# Redesigning a minibinder for a Mucilaginibacter DUF1795 protein

The target is a DUF1795 domain-containing protein from Mucilaginibacter.

Target sequence: MQEKFDVALPDGCLLPQNDRQLLAVIQTVFMPGSQPYTLLINALTEENKDKFGSSEFEGLQFEIKRFDPQVLTGRLRITYQLRLTFSCSAIVNNLNNQHAYWDFTINAFTNTAHFTGEAYGDLRSTADEF

Starting binder sequence: SIDEEAARRLAQIRKMIAMLRSMGGNPTGQRPMKQWIIVALEDLLAMDISEENRQEARELLAEARAVN

A model of the two together, with the target as the first chain:
């Protein structure tokens, strides 16, 4: 399994030219309450679906792991706190220091970014990996 | 040229400052947008650009830092 989504970048704004600018772009795009933030939270929920309970995410932080400004591709690390709430029992499990890696590509023609999470879950056949 | 590129970036940054001001009362969104503008201006000031473009970048940098 692998989560994917697309976001629109703010219209009329600079494309990032280095890691510092990219980090600021990412933080702006994924501000809480935005549509891109909702897409990211939904994707992280799916990546954690094998954990028992309903997921809540807090303290999302971003780190640029790789950025090639000539092709506008890279990889980011997201860290977060995960709160798992079990219905009917009011049991809460808090998981700190959670992380995920996401690859991205910015399309300058459409002013959009495509995000791809890491593959997760059980691979049914190891023969497909050869 | 380097100065034509700097002028294009400065025009976009003026638009971004207007967007930043429109976000008043939303500090969660305002802070990363402010940082984006500041980083972009600092990068321009590190380039070998004309004194005219350099002065505009300094003025915009002061303007961006003053937004709350």
């Amino acid at each position: 399994m692998q989560e994917k989504f697309d976001v629109a970048l703010p219209d009329g704004c600079l494309l990032p030219q280095n890691d510092r600018q990219l980090l600021a772009v990412i933080q702006t795009v994924f501000m809480p309450g935005s549509q891109p933030y909702t897409l990211l939270i939904n994707a992280l929920t799916e990546e954690n679906k094998d954990k028992f309970g309903s997921s809540e995410f807090e303290g999302l932080q971003f780190e640029i792991k790789r950025f090639d400004p000539q092709v506008l591709t890279g990889r980011l690390r997201i860290t977060y706190q995960l709160r798992l709430t079990f219905s009917c029992s009011a049991i809460v499990n808090n998981l700190n220091n959670q992380h995920a890696y996401w690859d991205f590509t910015i399309n300058a023609f459409t002013n959009t970014a495509h995000f791809t999470g890491e593959a997760y879950g059980d691979l049914r056949s190891t023969a497909d990996e050869f | 040229s380097i100065d034509e590129e700097a002028a294009r970036r400065l025009a976009q940054i003026r638009k971004m400052i207007a967007m930043l001001r429109s976000m008043g009362g939303n500090p969660t969104g305002q802070r990363p947008m402010k940082q984006w503008i500041i980083v972009a201006l600092e990068d321009l000031l590190a380039m070998d650009i004309s004194e005219e473009n350099r002065q505009e970048a300094r003025e915009l940098l002061a303007e961006a830092r003053a937004v709350n």

All structures and outcomes described here are model predictions, not laboratory measurements.

## 1. Pro32→Leu and Met33→Phe

Problem: In the binder's second helix, Pro32 lies against target Gln27 and Thr28, and Met33 against that same threonine. What do Pro32→Leu and Met33→Phe do together?

Solution: Computed binding goes up, and both replacements are kept. Leu32 retains proline's contacts and adds target Met31, while Phe33 loses a backbone hydrogen bond to target Thr28 but reaches Cys13. Broader nonpolar contact may explain the gain, though neither replacement can be credited alone.

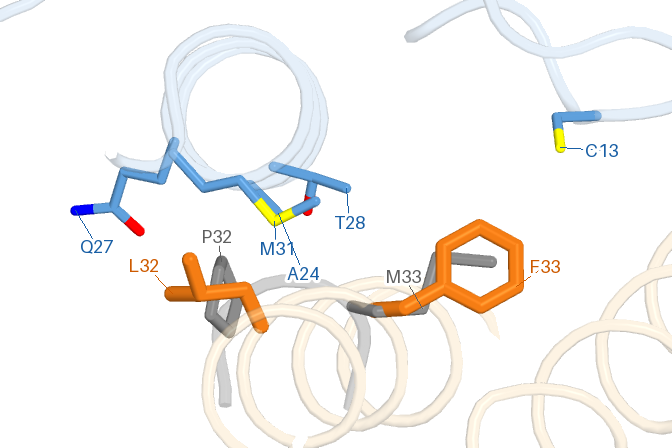
Pro32→Leu and Met33→Phe, with old side chains gray, new ones orange, and target Cys13, Ala24, Gln27, Thr28 and Met31 blue. Each close-up shows one of several predicted models, with close polar atoms joined by dashes; only those that persist from model to model count as bonds in the text.

## 2. Arg9→Lys

Problem: Arg9, in the binder's first helix, rests against target Leu14 and Gln17 and hydrogen-bonds to the latter. Does Arg9→Lys matter?

Solution: Computed binding is essentially unchanged, and Arg9 stays. Lysine keeps the Leu14 contact and the hydrogen bond, so another long, positive side chain seems able to do the job.

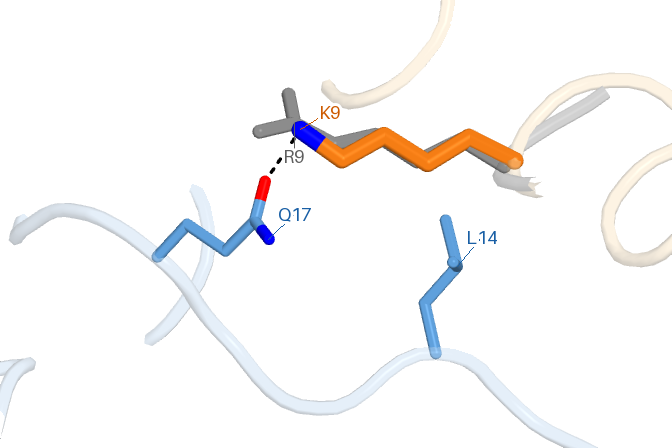
Arg9→Lys beside target Leu14 and Gln17.

## 3. Met16→Ile

Problem: Binder Met16, in the first helix, covers target Cys13 and Leu14. How does Met16→Ile fare?

Solution: The variant is a far poorer predicted binder, so Met16 remains. No reliable bound arrangement emerges. Isoleucine is also hydrophobic, but it branches near the backbone and may lack methionine's flexible reach.

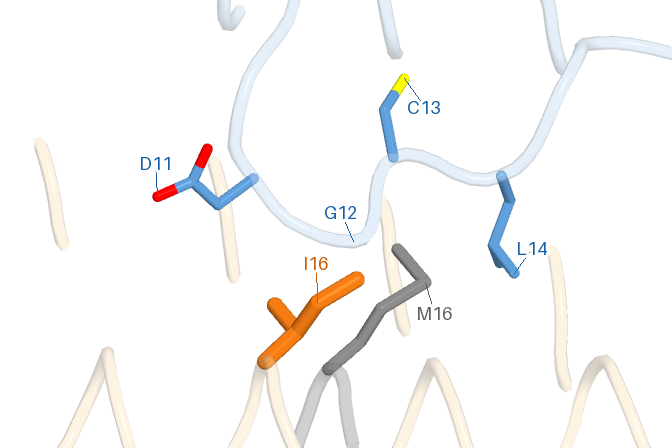
Met16→Ile with target Asp11, Gly12, Cys13 and Leu14.

## 4. Glu42→Arg

Problem: Glu42, in the binder's second helix, forms a salt bridge with target Arg20. What follows from Glu42→Arg?

Solution: The calculation strongly disfavors it, and it is dropped. The binder cannot be placed with confidence. A likely cause is that an attractive pair of charges gives way to two that repel.

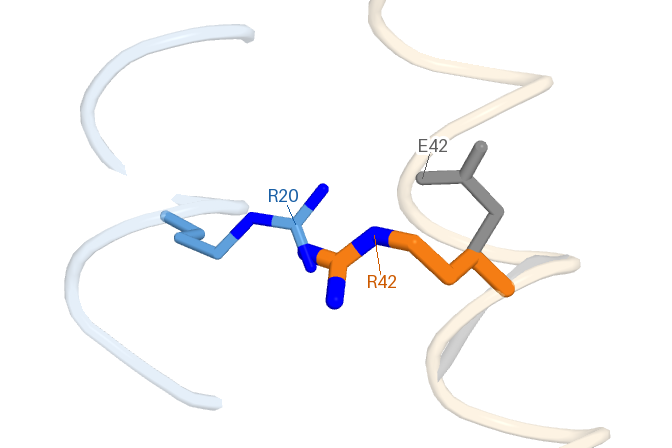
Glu42→Arg near target Arg20, overlaid on the earlier design's pose.

## 5. Glu5→Lys and Leu32→Ile

Problem: Binder Glu5, in the first helix, only grazes target Gln17, whereas Leu32 meets target Gln27, Thr28 and Met31. What happens with Glu5→Lys and Leu32→Ile?

Solution: Computed binding goes down sharply, and neither is kept. The modelled complex is too uncertain to read contacts from. Isoleucine's branching may fit badly where leucine sat, but the charge reversal could also contribute.

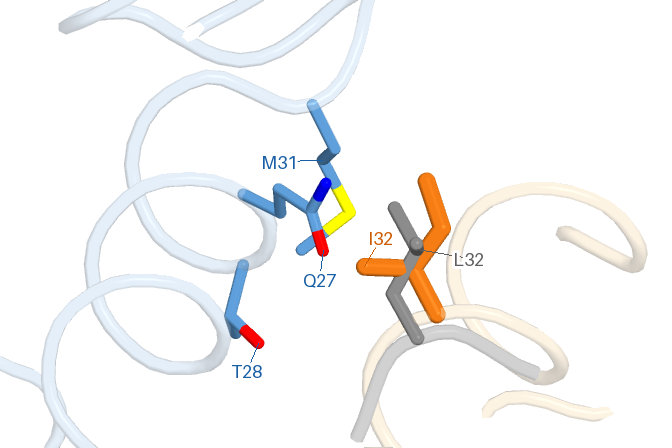
Leu32→Ile with target Gln27, Thr28 and Met31.

## 6. Leu32→Met

Problem: Besides touching target Gln27, Thr28 and Met31, binder Leu32 makes a backbone hydrogen bond with that threonine. How does Leu32→Met compare?

Solution: It is inferior by the score, so leucine stays. Met32 holds the hydrogen bond and the contacts with target Thr28 and Met31, but loses Gln27. An unbranched chain may cover this patch less fully.

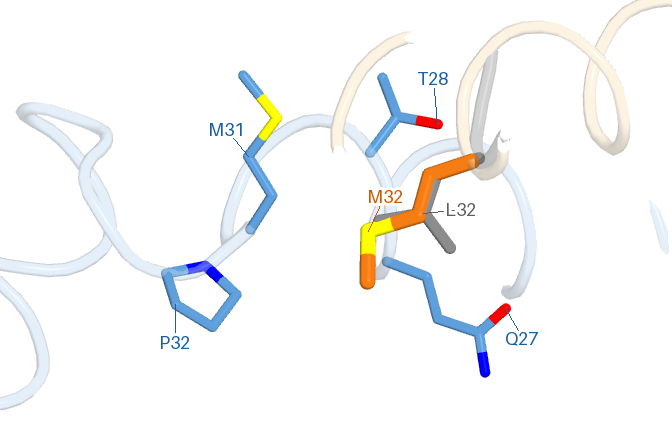
Leu32→Met among target Gln27, Thr28, Met31 and Pro32.

## 7. Gln12→Arg and Phe33→Ile

Problem: Gln12, in the binder's first helix, lies along target Gly12, Cys13 and Leu14, hydrogen-bonding to the backbone of the first two. Binder Phe33 touches target Cys13 and Thr28. What do Gln12→Arg and Phe33→Ile bring?

Solution: The pair is heavily disfavored by the calculation and is discarded. Its position on the target is uncertain. Lost backbone hydrogen bonds or lost aromatic surface could be responsible, and this variant cannot separate them.

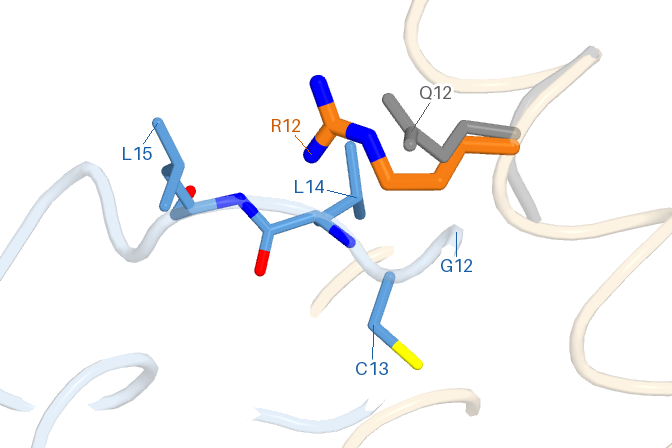
Gln12→Arg on the earlier design's pose, with target Gly12, Cys13, Leu14 and Leu15.

## 8. Trp36→Ile

Problem: Trp36, in the binder's second helix, spans target Pro10, Cys13, Ala24, Val25 and Thr28. What is the effect of Trp36→Ile?

Solution: This is a better predicted binder and becomes the best design so far. Ile36 keeps all those partners except Pro10, which binder Phe33 now touches while leaving target Thr28. Binder Arg9 gains a hydrogen bond to target Gln21, and binder Met19 loses target Cys13. The smaller hydrophobic side chain may let the helices settle more comfortably against the target.

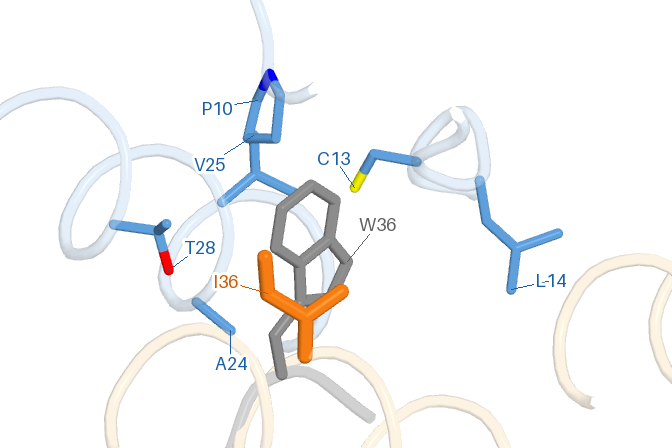
Trp36→Ile amid target Pro10, Cys13, Leu14, Ala24, Val25 and Thr28.

## 9. Asp43→Tyr

Problem: Binder Asp43, in the second helix, hydrogen-bonds to target Asn18 and Gln21 and forms a salt bridge with Arg20. How does Asp43→Tyr do?

Solution: By the score it is far inferior, and Asp43 is retained. The model finds no convincing placement. A bulky, neutral ring probably cannot reproduce the polar network of a compact carboxylate.

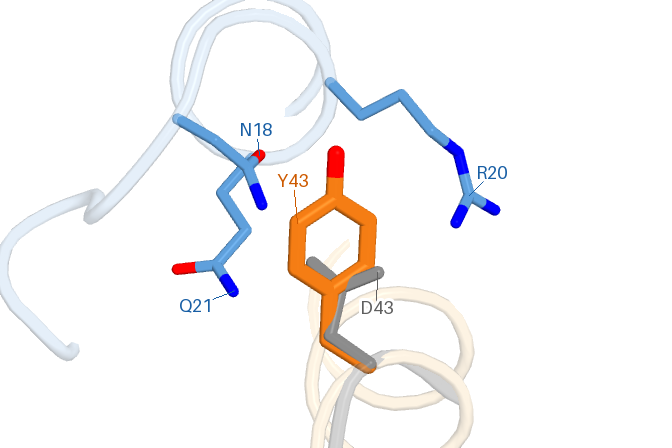
Asp43→Tyr with target Asn18, Arg20 and Gln21, superimposed on the earlier design's pose.

## 10. Glu42→Tyr

Problem: Binder Glu42 still pairs with target Arg20. What if Glu42→Tyr puts an uncharged aromatic residue there?

Solution: Computed binding falls steeply, so glutamate stays. The bound geometry is unresolved. Since neutral and positive replacements both fare badly, losing the salt bridge may be costly even without added repulsion.

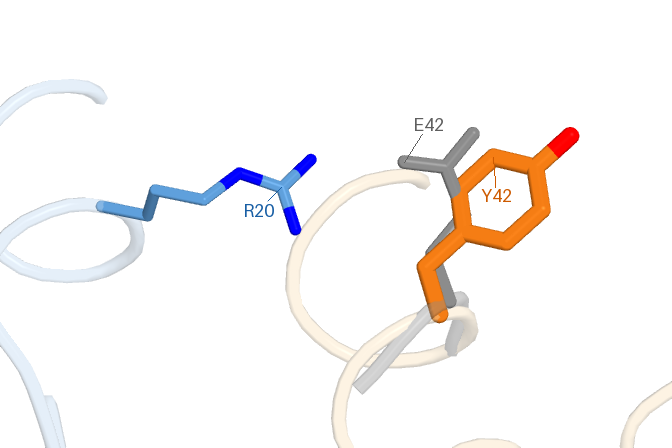
Glu42→Tyr beside target Arg20, shown in the earlier design's pose.

## 11. Leu32→Tyr and Val39→Glu

Problem: Along the binder's second helix, Leu32 contacts target Gln27, Thr28 and Met31, and Val39 sits against target Arg20 and Gln21. What comes of Leu32→Tyr with Val39→Glu?

Solution: The result is a much poorer predicted binder, and both are set aside. There are no trustworthy contacts to inspect. Partly burying glutamate may be costly even near an arginine, or tyrosine may fit poorly.

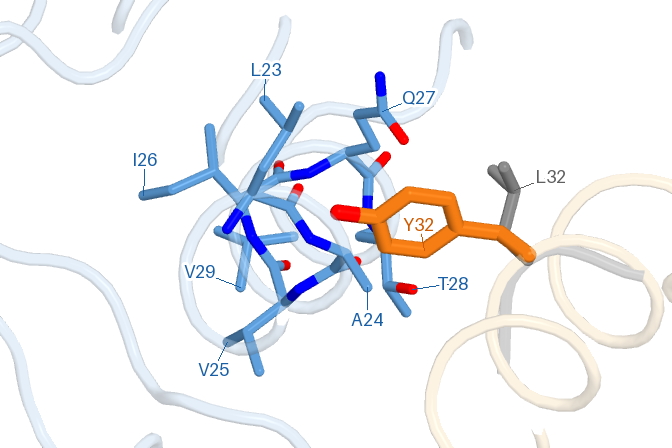
Leu32→Tyr on the earlier design's pose, alongside target residues Leu23 through Val29.

## 12. Thr28→Glu

Problem: The binder's own Thr28, in its second helix, now only brushes target Met31. Does Thr28→Glu make a difference?

Solution: The calculation has no clear preference, and threonine is kept. Glu28 makes fuller contact with target Met31, but this apparently peripheral contact seems to add little.

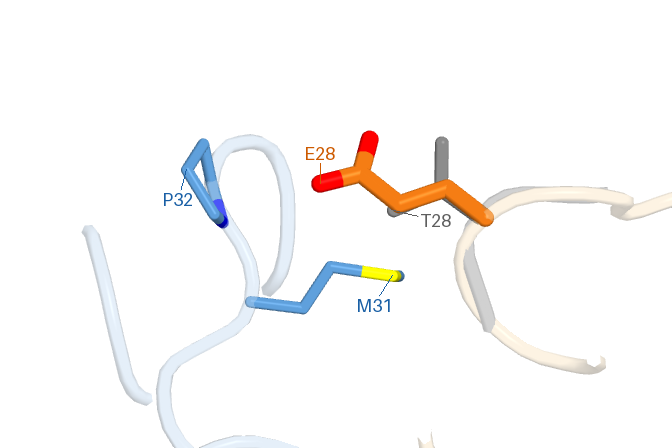
Binder Thr28→Glu near target Met31 and Pro32.

## 13. Leu32→Phe

Problem: Binder Leu32 continues to cover target Gln27, Thr28 and Met31. How does Leu32→Phe perform alone?

Solution: The two designs are about level by the score, so Leu32 remains. Phenylalanine preserves those contacts and the backbone hydrogen bond. The site appears to have room for a ring without rewarding the extra bulk.

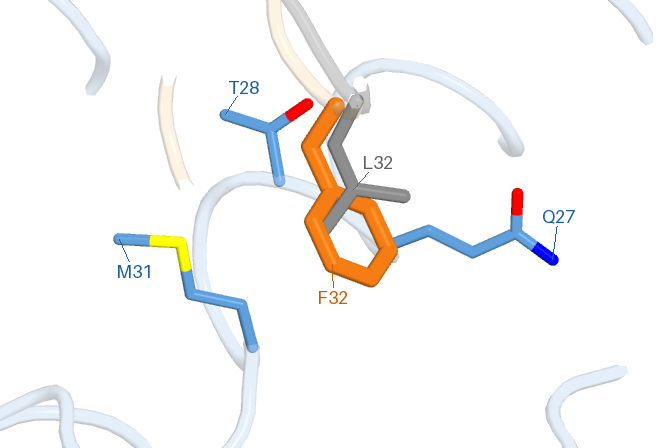
Leu32→Phe against target Gln27, Thr28 and Met31.

## 14. Ala40→Ile

Problem: Ala40, in the binder's second helix, has marginal contact with target Leu14 and Gln21. What does Ala40→Ile do?

Solution: The calculation favors it, making this the best design so far. Ile40 now rests against both residues, although binder Arg9 loses its hydrogen bond to target Gln21. The larger side chain probably fills space that alanine left open.

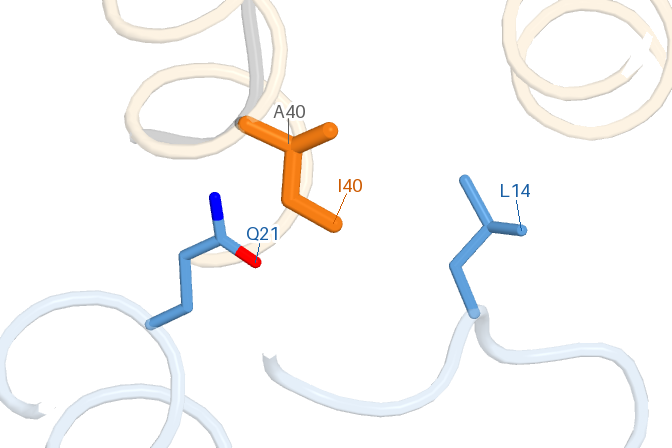
Ala40→Ile with target Leu14 and Gln21.

## 15. Phe33→Lys

Problem: Binder Phe33 now lies on target Pro10 and Cys13. Where does Phe33→Lys take the design?

Solution: Computed binding goes far down, and phenylalanine stays. Lys33 touches target Thr28 instead, and binder Arg9 regains its hydrogen bond to target Gln21. That bond seemingly cannot make up for removing the ring from a nonpolar patch and bringing a charge nearby.

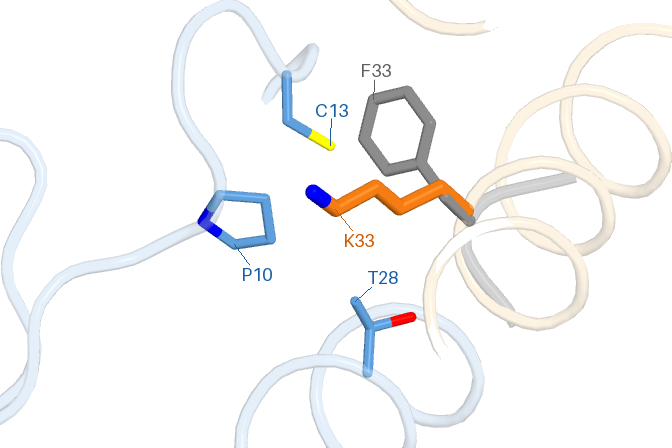
Phe33→Lys with target Pro10, Cys13 and Thr28.

## 16. Met16→Trp

Problem: Binder Met16 still contacts target Cys13 and Leu14. What results from Met16→Trp?

Solution: The variant is strongly disfavored by the calculation and is not adopted. It yields no dependable complex. Taken with the isoleucine result, this suggests that the site needs a slender, flexible shape as well as hydrophobicity.

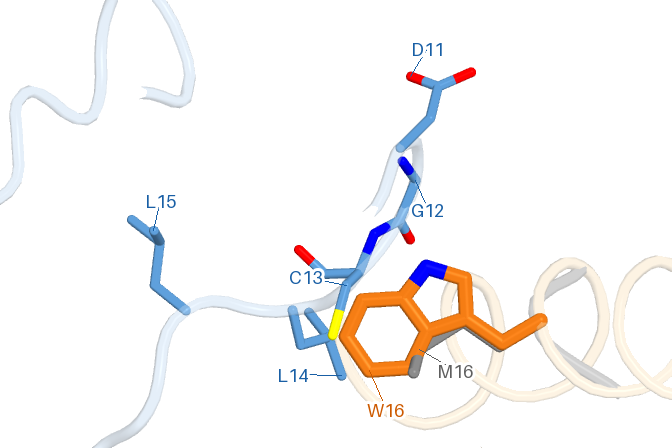
Met16→Trp overlaid on the earlier design's pose, with target residues Asp11 through Leu15.

## 17. Gln35→Ser and Ile40→Asp

Problem: In the binder's second helix, Gln35 skims target Ala24, and Ile40 meets target Leu14 and Gln21. How do Gln35→Ser and Ile40→Asp fare?

Solution: Together they are far inferior by the score, and neither is carried forward. The binding arrangement is left in doubt. A charge against target Leu14 is a plausible cause, although the serine is not tested separately.

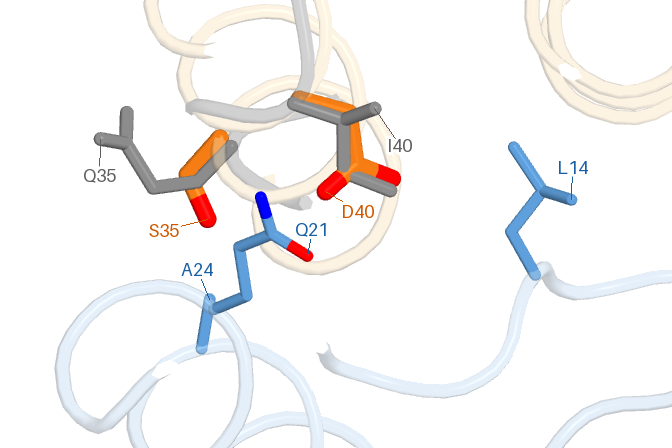
Gln35→Ser and Ile40→Asp in the earlier design's pose, with target Leu14, Gln21 and Ala24.

## 18. Arg9→Gly and Leu32→Val

Problem: Binder Arg9 touches target Leu14 and hydrogen-bonds to Gln17, while binder Leu32 contacts target Gln27, Thr28 and Met31. What happens with Arg9→Gly and Leu32→Val?

Solution: This variant is a far poorer predicted binder and is dropped. Its contacts cannot be assigned reliably. Glycine removes a side chain and tends to destabilize helices, and valine has less reach than leucine, so either could contribute.

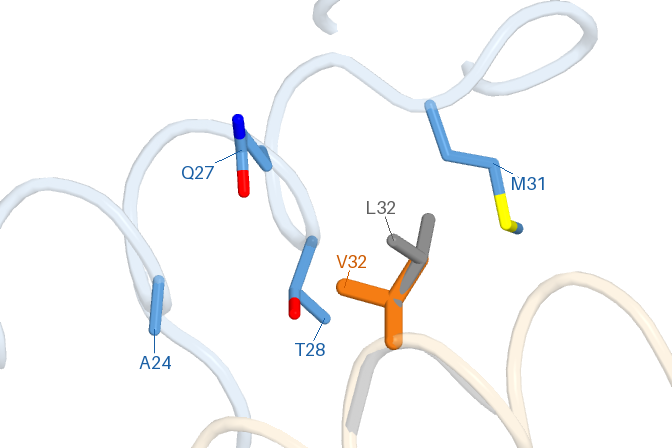
Leu32→Val with target Ala24, Gln27, Thr28 and Met31.

## The resulting design

The best design overall carries Pro32→Leu, Met33→Phe, Trp36→Ile and Ala40→Ile, and is a far better predicted binder than the starting design.

Final sequence: SIDEEAARRLAQIRKMIAMLRSMGGNPTGQRLFKQIIIVILEDLLAMDISEENRQEARELLAEARAVN

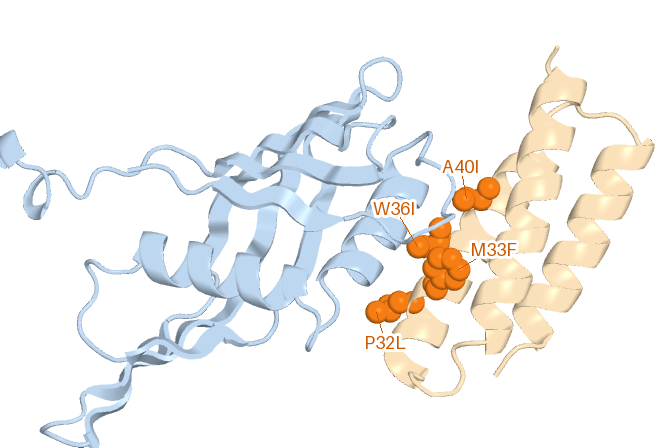
The whole final complex, with the target pale blue, the binder pale orange, and side chains that differ from the start as orange spheres.

## What this target wants from a binder

The predictions favor a hydrophobic face on the binder's second helix, with each side chain sized to its site. Position 32 takes leucine or phenylalanine against target Gln27, Thr28 and Met31, and Phe33 covers target Pro10 and Cys13. Isoleucine is preferred to the larger tryptophan at 36, over target Cys13, Ala24, Val25 and Thr28, and to the smaller alanine at 40, beside target Leu14 and Gln21. Binder Val39 extends this face to target Arg20.

On the first helix, the calculation favors flexible Met16 against target Cys13 and Leu14. Position 9 accepts arginine or lysine, either of which hydrogen-bonds to target Gln17. Binder Gln12 and Ile13 also flank target Leu14, though their individual contributions are untested. Around target Arg20, the preference is for the binder's acidic Glu42 and Asp43, the latter also bonding to target Asn18 and Gln21.

The predictions argue against giving up either acid, placing lysine at 33 or methionine at 32, and putting isoleucine or tryptophan at 16. Acids at 39 or 40, and isoleucine, valine or tyrosine at 32, also look risky, but that evidence comes only from paired replacements.